Mutating an antibody against a bacterial PC4 domain protein

The surface covered by this antibody Fv was a patch of strands and adjoining loops, where nonpolar side chains lay among lysines and arginines. It belonged to our target, a bacterial transcriptional coactivator p15 (PC4) C-terminal domain-containing protein. Every structure and binding outcome here was predicted by computer, not measured.

The target sequence: MKQVAQLDVTDNKRLVLSIGEFRGAERVDLRQYVKVKDTDEYIPTPKGINFSAEWIDDFVKMVEKLKEN

The starting antibody: VH: EVQLVQSGAEVKKPGSSVKVSCKASGYTFTDYPMSWVRQAPGQGLEWMGVIYPRVDETNYAQKFQGRVTITADESTSTAYMELSSLRSEDTAVYYCARSESVYYPEFLYWGQGTLVTVSS VL: NFMLTQPHSVSESPGKTVTISCTRSSGEIDDEYVQWYQQRPGSAPTTVIYEDDKRFSGVPDRFSGSIDSSSNSASLTISGLKTEDEADYYCQSGELGSWPAVFGGGTKLTVL

A model of the two together, with the target as the first chain:
Amino acid sequence: MKQVAQLDVTDNKRLVLSIGEFRGAERVDLRQYVKVKDTDEYIPTPKGINFSAEWIDDFVKMVEKLKEN
Amino acid sequence: EVQLVQSGAEVKKPGSSVKVSCKASGYTFTDYPMSWVRQAPGQGLEWMGVIYPRVDETNYAQKFQGRVTITADESTSTAYMELSSLRSEDTAVYYCARSESVYYPEFLYWGQGTLVTVSS
Amino acid sequence: NFMLTQPHSVSESPGKTVTISCTRSSGEIDDEYVQWYQQRPGSAPTTVIYEDDKRFSGVPDRFSGSIDSSSNSASLTISGLKTEDEADYYCQSGELGSWPAVFGGGTKLTVL
Repeated sequence: MKQVAQLDVTDNKRLVLSIGEFRGAERVDLRQYVKVKDTDEYIPTPKGINFSAEWIDDFVKMVEKLKEN
Repeated sequence: EVQLVQSGAEVKKPGSSVKVSCKASGYTFTDYPMSWVRQAPGQGLEWMGVIYPRVDETNYAQKFQGRVTITADESTSTAYMELSSLRSEDTAVYYCARSESVYYPEFLYWGQGTLVTVSS
Repeated sequence: NFMLTQPHSVSESPGKTVTISCTRSSGEIDDEYVQWYQQRPGSAPTTVIYEDDKRFSGVPDRFSGSIDSSSNSASLTISGLKTEDEADYYCQSGELGSWPAVFGGGTKLTVL
């Protein structure tokens, strides 16, 4: 997974947007990362979603709905 | 060799709580997620939730959200599952199971199971 | 938010081959990994196949897993059946990057 963007949620938690490959197909991963205690390292957790990169434009449209208020 | 050894069978009354333990050996406990899966008598397997012990982060099945708490103690290499507000429908064998990935469910090693009986 | 459907039971004679199907109700079977577990009566499940077609350590090569995209299903194939293969078999999948894990309903294999 290659990180594309992050959002610092708290001092020890991030929401990380990544792009990668699964079985030859490009995938988008949106996931909580948490800082390992007493380090500067953030690692992925079981809290996230993953979907095909073919859906990126639809995902952007969905997120942009938040601006229509 | 990887081993997952669970606590013994329990008999509980409705409305009470149960806490089942799963002691891991033969690997670095914090490197792998641990799930809990239950099986009611004569029924199939049902996933309850997972913990990643390295950072104590969990994911729970919606059905159990609010009733289940999964924890891990790195110092003893032990995972715990606590289920509250027990009902007769919670009578089941409870298994711990290890996975290779934080990204998806895959259960390579299983505990021996713990029978929890909920009866009046 | 999907189901995995297995036949309730299958039976076959020693030395023969059986195939147990696992059909995904929504989403694509080949976008996610499928695992297969064996459970003998009174025992914990054990892992037979993981990541669609990989045999777990100690599992005989007469066990194999496969995916059929056209029927949206996975299959466990057991050749050269032995009486010791008599067990319940569960498929399991999920959504990549998501929990929960989803199990099929299970298939009771009888070796006659």

Numbering runs sequentially along each chain, not by an antibody scheme. Antibody residues carry HC or LC for heavy or light chain, and all others are the target's.

At the start, the second and third HC binding loops gathered around Ile43 through Pro46, while the LC reached Phe22, Arg23, Arg31 and Asn50. Each mutant was made from, and compared with, the best design so far, which I'll call the parent.

Carrying HC V102G + HC Y103I, the antibody was predicted to attach far less firmly. In the third HC loop, HC Val102 had rested against Pro44, Thr45 and Pro46, and HC Tyr103 against Arg31 and Pro44. The mutant could not be placed reliably, but removing a branched side chain and an aromatic ring together probably cost much of that packing.

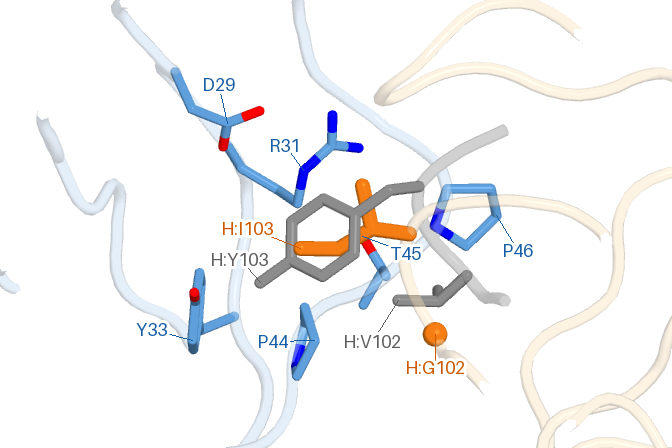
HC V102G + HC Y103I with target Arg31 and Pro44 to Pro46, showing old side chains in gray, new ones in orange and target residues in blue. The close-ups each come from a single predicted structure, whose polar contacts are dashed; the text follows the consensus of the predictions, so the two can differ.

Mutant LC Y33W + LC L96M came out as roughly affinity-preserving in the prediction, so the parent stayed. In the first LC loop, tryptophan lay against Phe22 as tyrosine had. In the third, LC Leu96 had contacted Phe22 and Asn50, whereas methionine only grazed Arg27 and Asn50. A new salt bridge from LC Glu32 to Arg27 and a backbone hydrogen bond between LC Gly97 and Asn50 may have offset the looser fit.

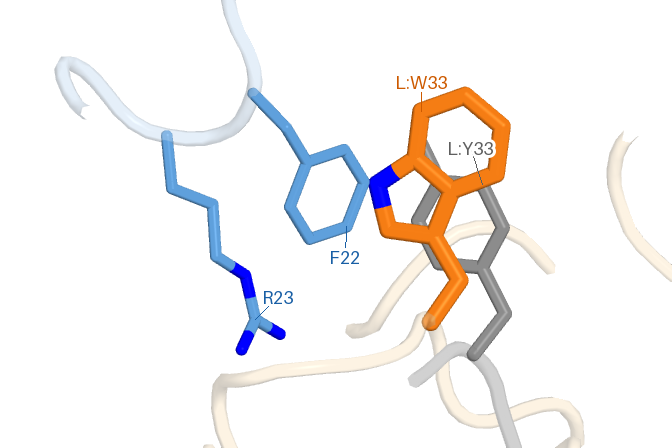
LC Y33W beside target Phe22 and Arg23.

For predicted binding, HC V102D + LC F56P was harmful. No dependable complex emerged. Aspartate would bring a charge into the valine's largely nonpolar seat on Pro44 to Pro46, a plausible penalty. LC Phe56, in the second LC loop, had made no lasting contact, though proline there could have altered the backbone.

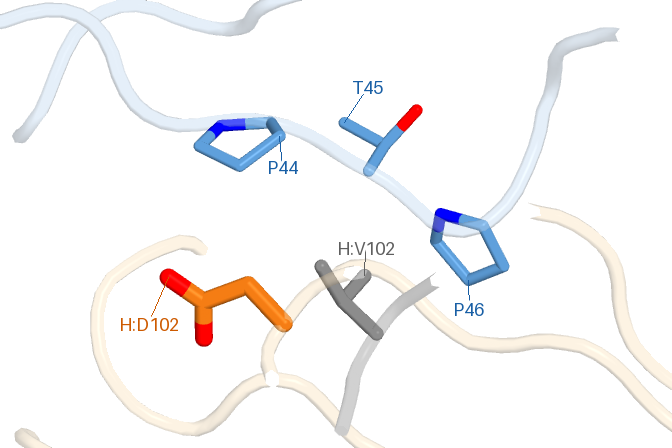
HC V102D beside target Pro44, Thr45 and Pro46.

The thing to know about HC V102Q + HC Y103I is that it greatly weakened the modelled interaction. The old contacts around Pro44 gave way to no trustworthy arrangement. Glutamine is longer and more polar than valine, but this mutant shared HC Y103I with the glycine one, so losing the ring could have contributed to both results.

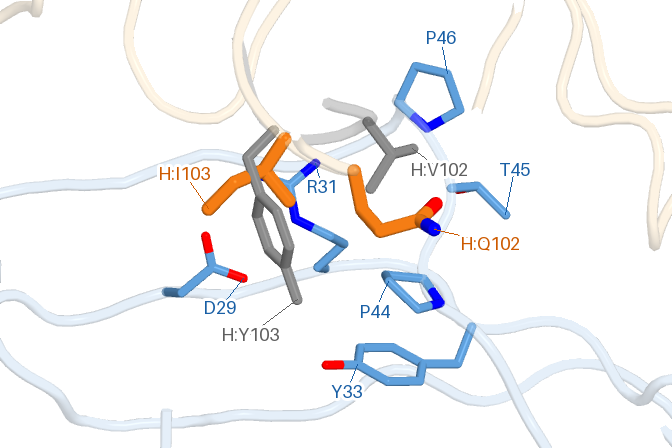
HC V102Q + HC Y103I with target Arg31 and Pro44 to Pro46.

The HC V102S + LC G97N mutant was one to drop, with far worse predicted binding. Its position on the target was uncertain. Small, polar serine may have covered the prolines poorly. LC Gly97 had hydrogen-bonded through its backbone to Arg31, and this pairing could not separate the effects of the mutations.

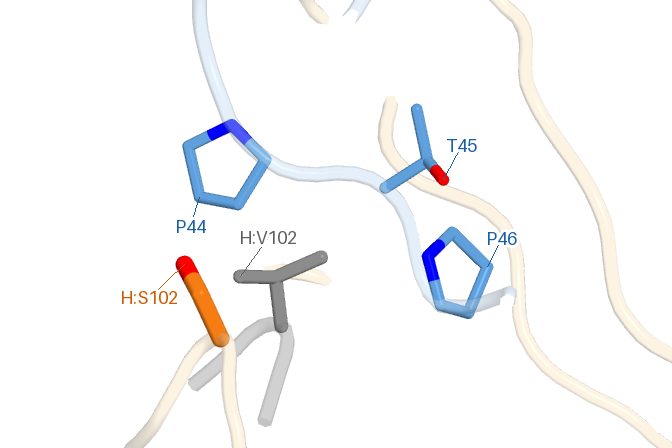
HC V102S near target Pro44, Thr45 and Pro46.

With HC V55I + LC S98T made, binding was expected to be poorer. In the second HC loop, isoleucine kept the valine's contacts with Val34, Val36 and Ile43 and added Thr45. In the third LC loop, threonine leaned on Gly48 but lost the serine's hydrogen bond to that backbone. HC Asn59 also lost its bond to the Pro46 backbone. Extra bulk apparently came at the expense of polar contacts.

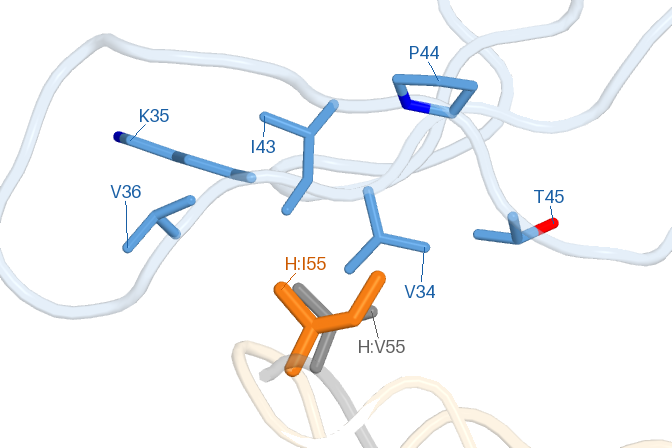
HC V55I among target Val34, Val36, Ile43 and Thr45.

Carrying LC L96P + LC G97N, the antibody was predicted to attach more firmly, and this mutant became the parent. Proline exchanged the leucine's Phe22 contact for Arg27 while staying against Asn50. Asparagine preserved the backbone bond to Arg31 and added its own contact with Asn50. Both mutations restrict backbone freedom and may have steadied the loop, though neither could take sole credit. The result also suggested that HC V102S had been the trouble in the earlier pairing with LC G97N.

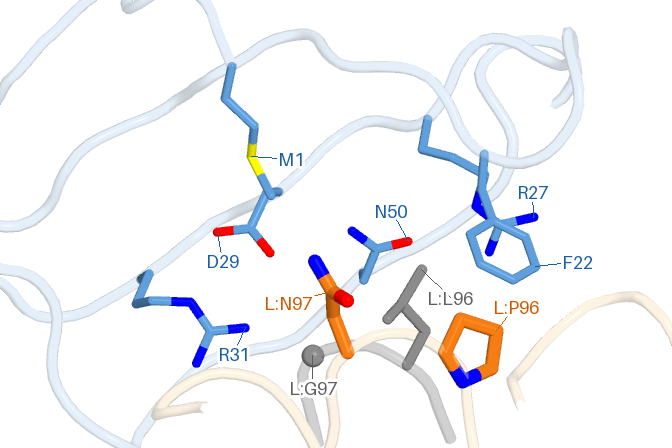
LC L96P + LC G97N with target Phe22, Arg27, Arg31 and Asn50.

Mutant HC Y103R + LC D30T was computed to be affinity-lowering. In this parent, HC Tyr103 touched Met1, Arg31 and Pro44. Arginine gave up Met1, formed a salt bridge with Asp29 and hydrogen-bonded to target Tyr33, but it also put positive charge beside Arg31. That repulsion may have outweighed the new bonds. LC Thr30 retained the backbone bond to Arg23, although it removed a negative charge near that arginine.

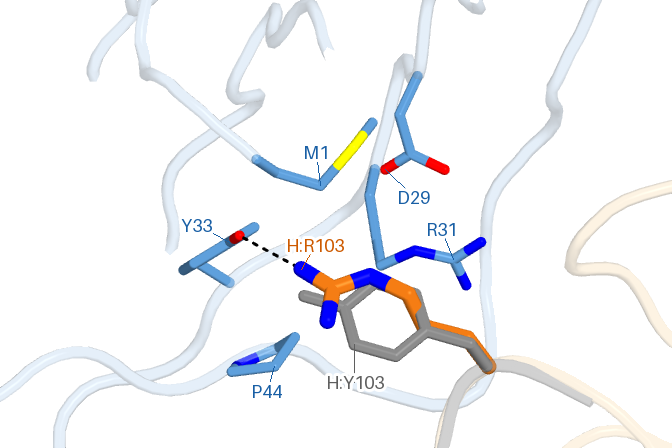
HC Y103R among target Met1, Asp29, Arg31, Tyr33 and Pro44.

For modelled binding, HC E57H + HC V102L was detrimental. HC Glu57, in the second HC loop, had formed salt bridges with Lys13 and Lys47, while histidine merely sat against Thr45 and Pro46. HC Leu102 kept only Pro44 of the valine's partners. HC Tyr103 gained a hydrogen bond to target Tyr33, but HC Val50 lost Pro46, HC Tyr52 lost Ile43, and HC Thr58 lost its backbone bond to Lys47. Both charge pairing and fit seemed to suffer.

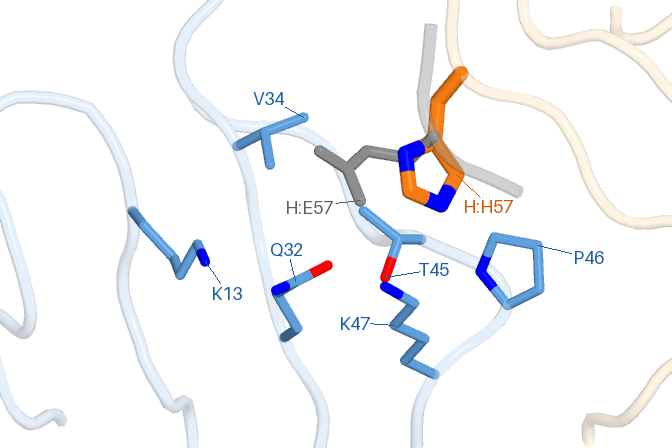
HC E57H with target Lys13, Thr45, Pro46 and Lys47.

The point about HC V102L + LC D52K is that it sharply weakened the predicted interaction. No credible bound structure was found. LC Asp52, in the second LC loop, had paired with Arg23, so lysine probably turned attraction into repulsion, on top of any poor fit of leucine at Pro44 to Pro46.

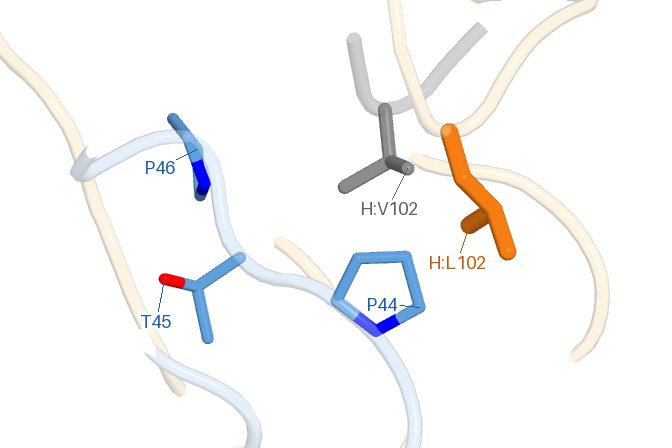
HC V102L beside target Pro44, Thr45 and Pro46.

The HC E57N + HC N59W mutant was a discard, computed to bind far worse. Its placement was unresolved, leaving only the old contacts to reason from. Neutral asparagine could not replace the salt bridges to Lys13 and Lys47, and bulky tryptophan was unlikely to reproduce the hydrogen bond from HC Asn59 to the Pro46 backbone.

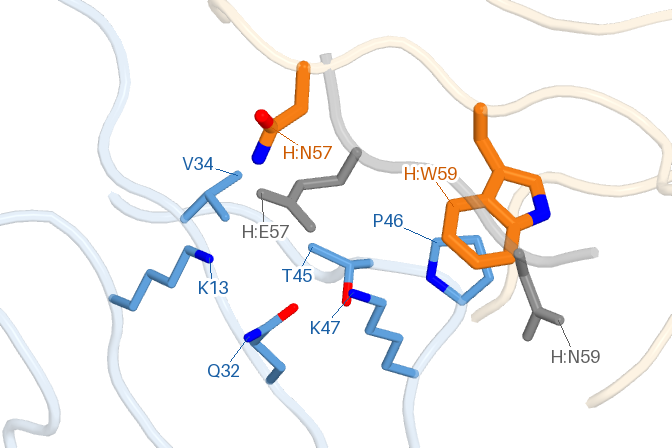
HC E57N + HC N59W near target Lys13, Pro46 and Lys47.

Once HC V50L + LC W99R was made, binding was expected to be much poorer. HC Val50 and LC Trp99 had both pressed against Pro46, and the mutant gave no reliable complex. Proline rings sit well on aromatic faces, so introducing a charged arginine while lengthening the valine plausibly spoiled this shared cradle.

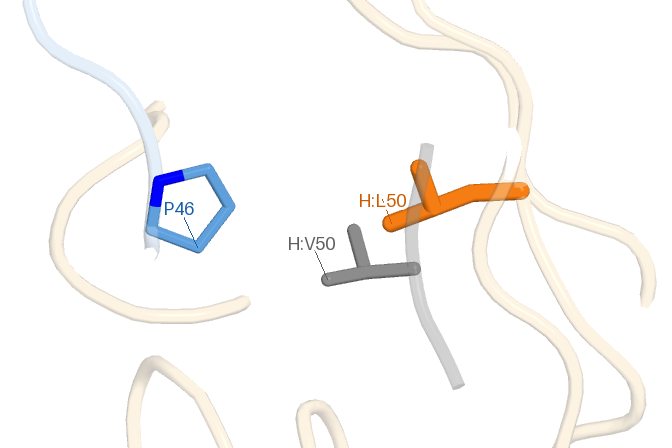
HC V50L beside target Pro46.

Carrying HC V102L + LC I29Y, the antibody was predicted to attach less firmly. Leucine again held Pro44 but lost Thr45 and Pro46. LC position 29, in the first loop, made no persistent contact before or after. Some contacts appeared elsewhere, including HC Tyr52 with Thr45, but that tyrosine lost Ile43, HC Val50 lost Pro46, and HC Glu57 lost its bridge to Lys13. The recurring losses suggested that leucine displaced its neighbours.

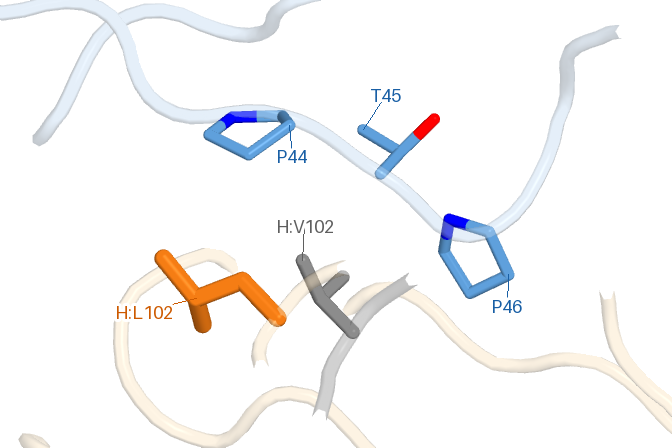
HC V102L with target Pro44, Thr45 and Pro46.

Mutant HC R54K + LC E32S was computed to be affinity-enhancing and became the parent. HC Arg54, in the second HC loop, had bridged to Glu41 in the starting design but by now only contacted Ile43. Lysine reached both Val36 and Ile43, presumably with its nonpolar stem. LC Glu32 had just brushed Phe22 and Arg23, whereas serine made a backbone hydrogen bond to Arg23, perhaps because a smaller residue let the loop settle. Either mutation, or both, could have supplied the gain.

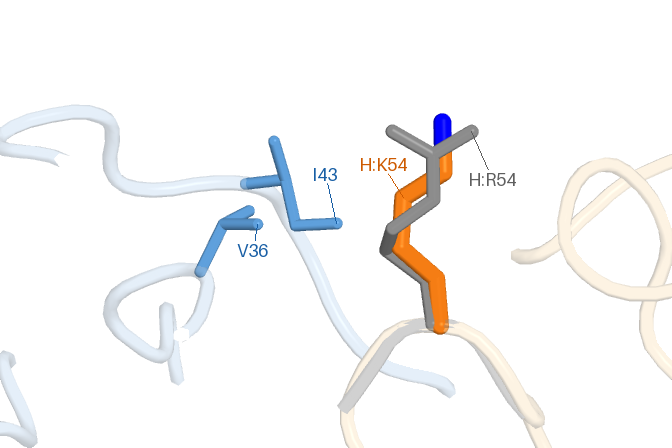
HC R54K beside target Val36 and Ile43.

For predicted binding, HC V55I + LC S98T was very harmful on this parent. Isoleucine again added Thr45 to the valine's contacts. LC Ser98 had only skimmed Gly48 and Ile49, and threonine made no stable contact. These small changes did not explain so large a loss.

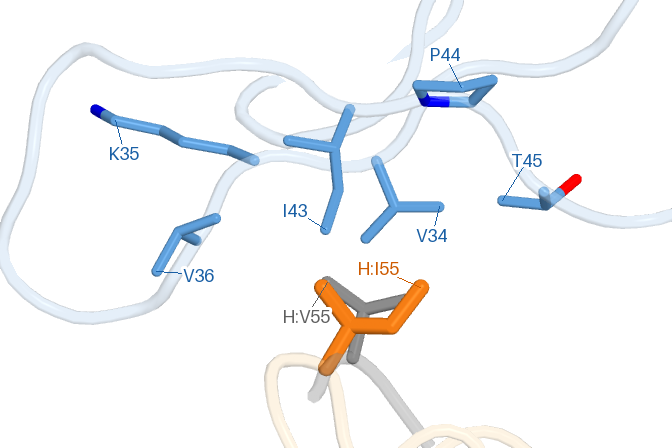
HC V55I with target Val34, Val36, Ile43 and Thr45.

The best design therefore carried HC R54K + LC E32S + LC L96P + LC G97N. It was predicted to bind far better than the starting antibody, with moderate confidence in the modelled interface.

Its sequence: VH: EVQLVQSGAEVKKPGSSVKVSCKASGYTFTDYPMSWVRQAPGQGLEWMGVIYPKVDETNYAQKFQGRVTITADESTSTAYMELSSLRSEDTAVYYCARSESVYYPEFLYWGQGTLVTVSS VL: NFMLTQPHSVSESPGKTVTISCTRSSGEIDDSYVQWYQQRPGSAPTTVIYEDDKRFSGVPDRFSGSIDSSSNSASLTISGLKTEDEADYYCQSGEPNSWPAVFGGGTKLTVL

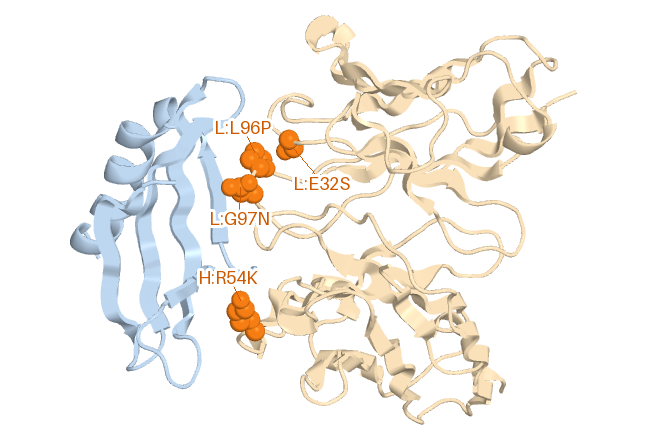
The whole final complex, with the target pale blue, the antibody pale orange and side chains that differ from the start as orange spheres.

So what did this target want? The predictions favored a close, largely nonpolar fit around Ile43 to Pro46, supplied by HC Val50, HC Tyr52, HC Val55, HC Val102, HC Tyr103 and LC Trp99. Every mutant that replaced HC Val102 fared worse, although each carried a second mutation. Around that core, they favored acidic residues facing basic ones, with HC Glu57 at Lys13 and Lys47 and LC Asp52 at Arg23, along with HC Asn59 bonding to the Pro46 backbone. The gains came as pairs: LC Pro96 with LC Asn97 against Asn50, and HC Lys54 on Val36 and Ile43 with a small LC Ser32 at Arg23.

The predictions argued against placing positive charge beside Arg23 or Arg31, neutralizing HC Glu57, enlarging the core valines or making the core more polar. Added contacts were no guarantee of better predicted binding, and the favored mutants left the packing around Pro46 intact.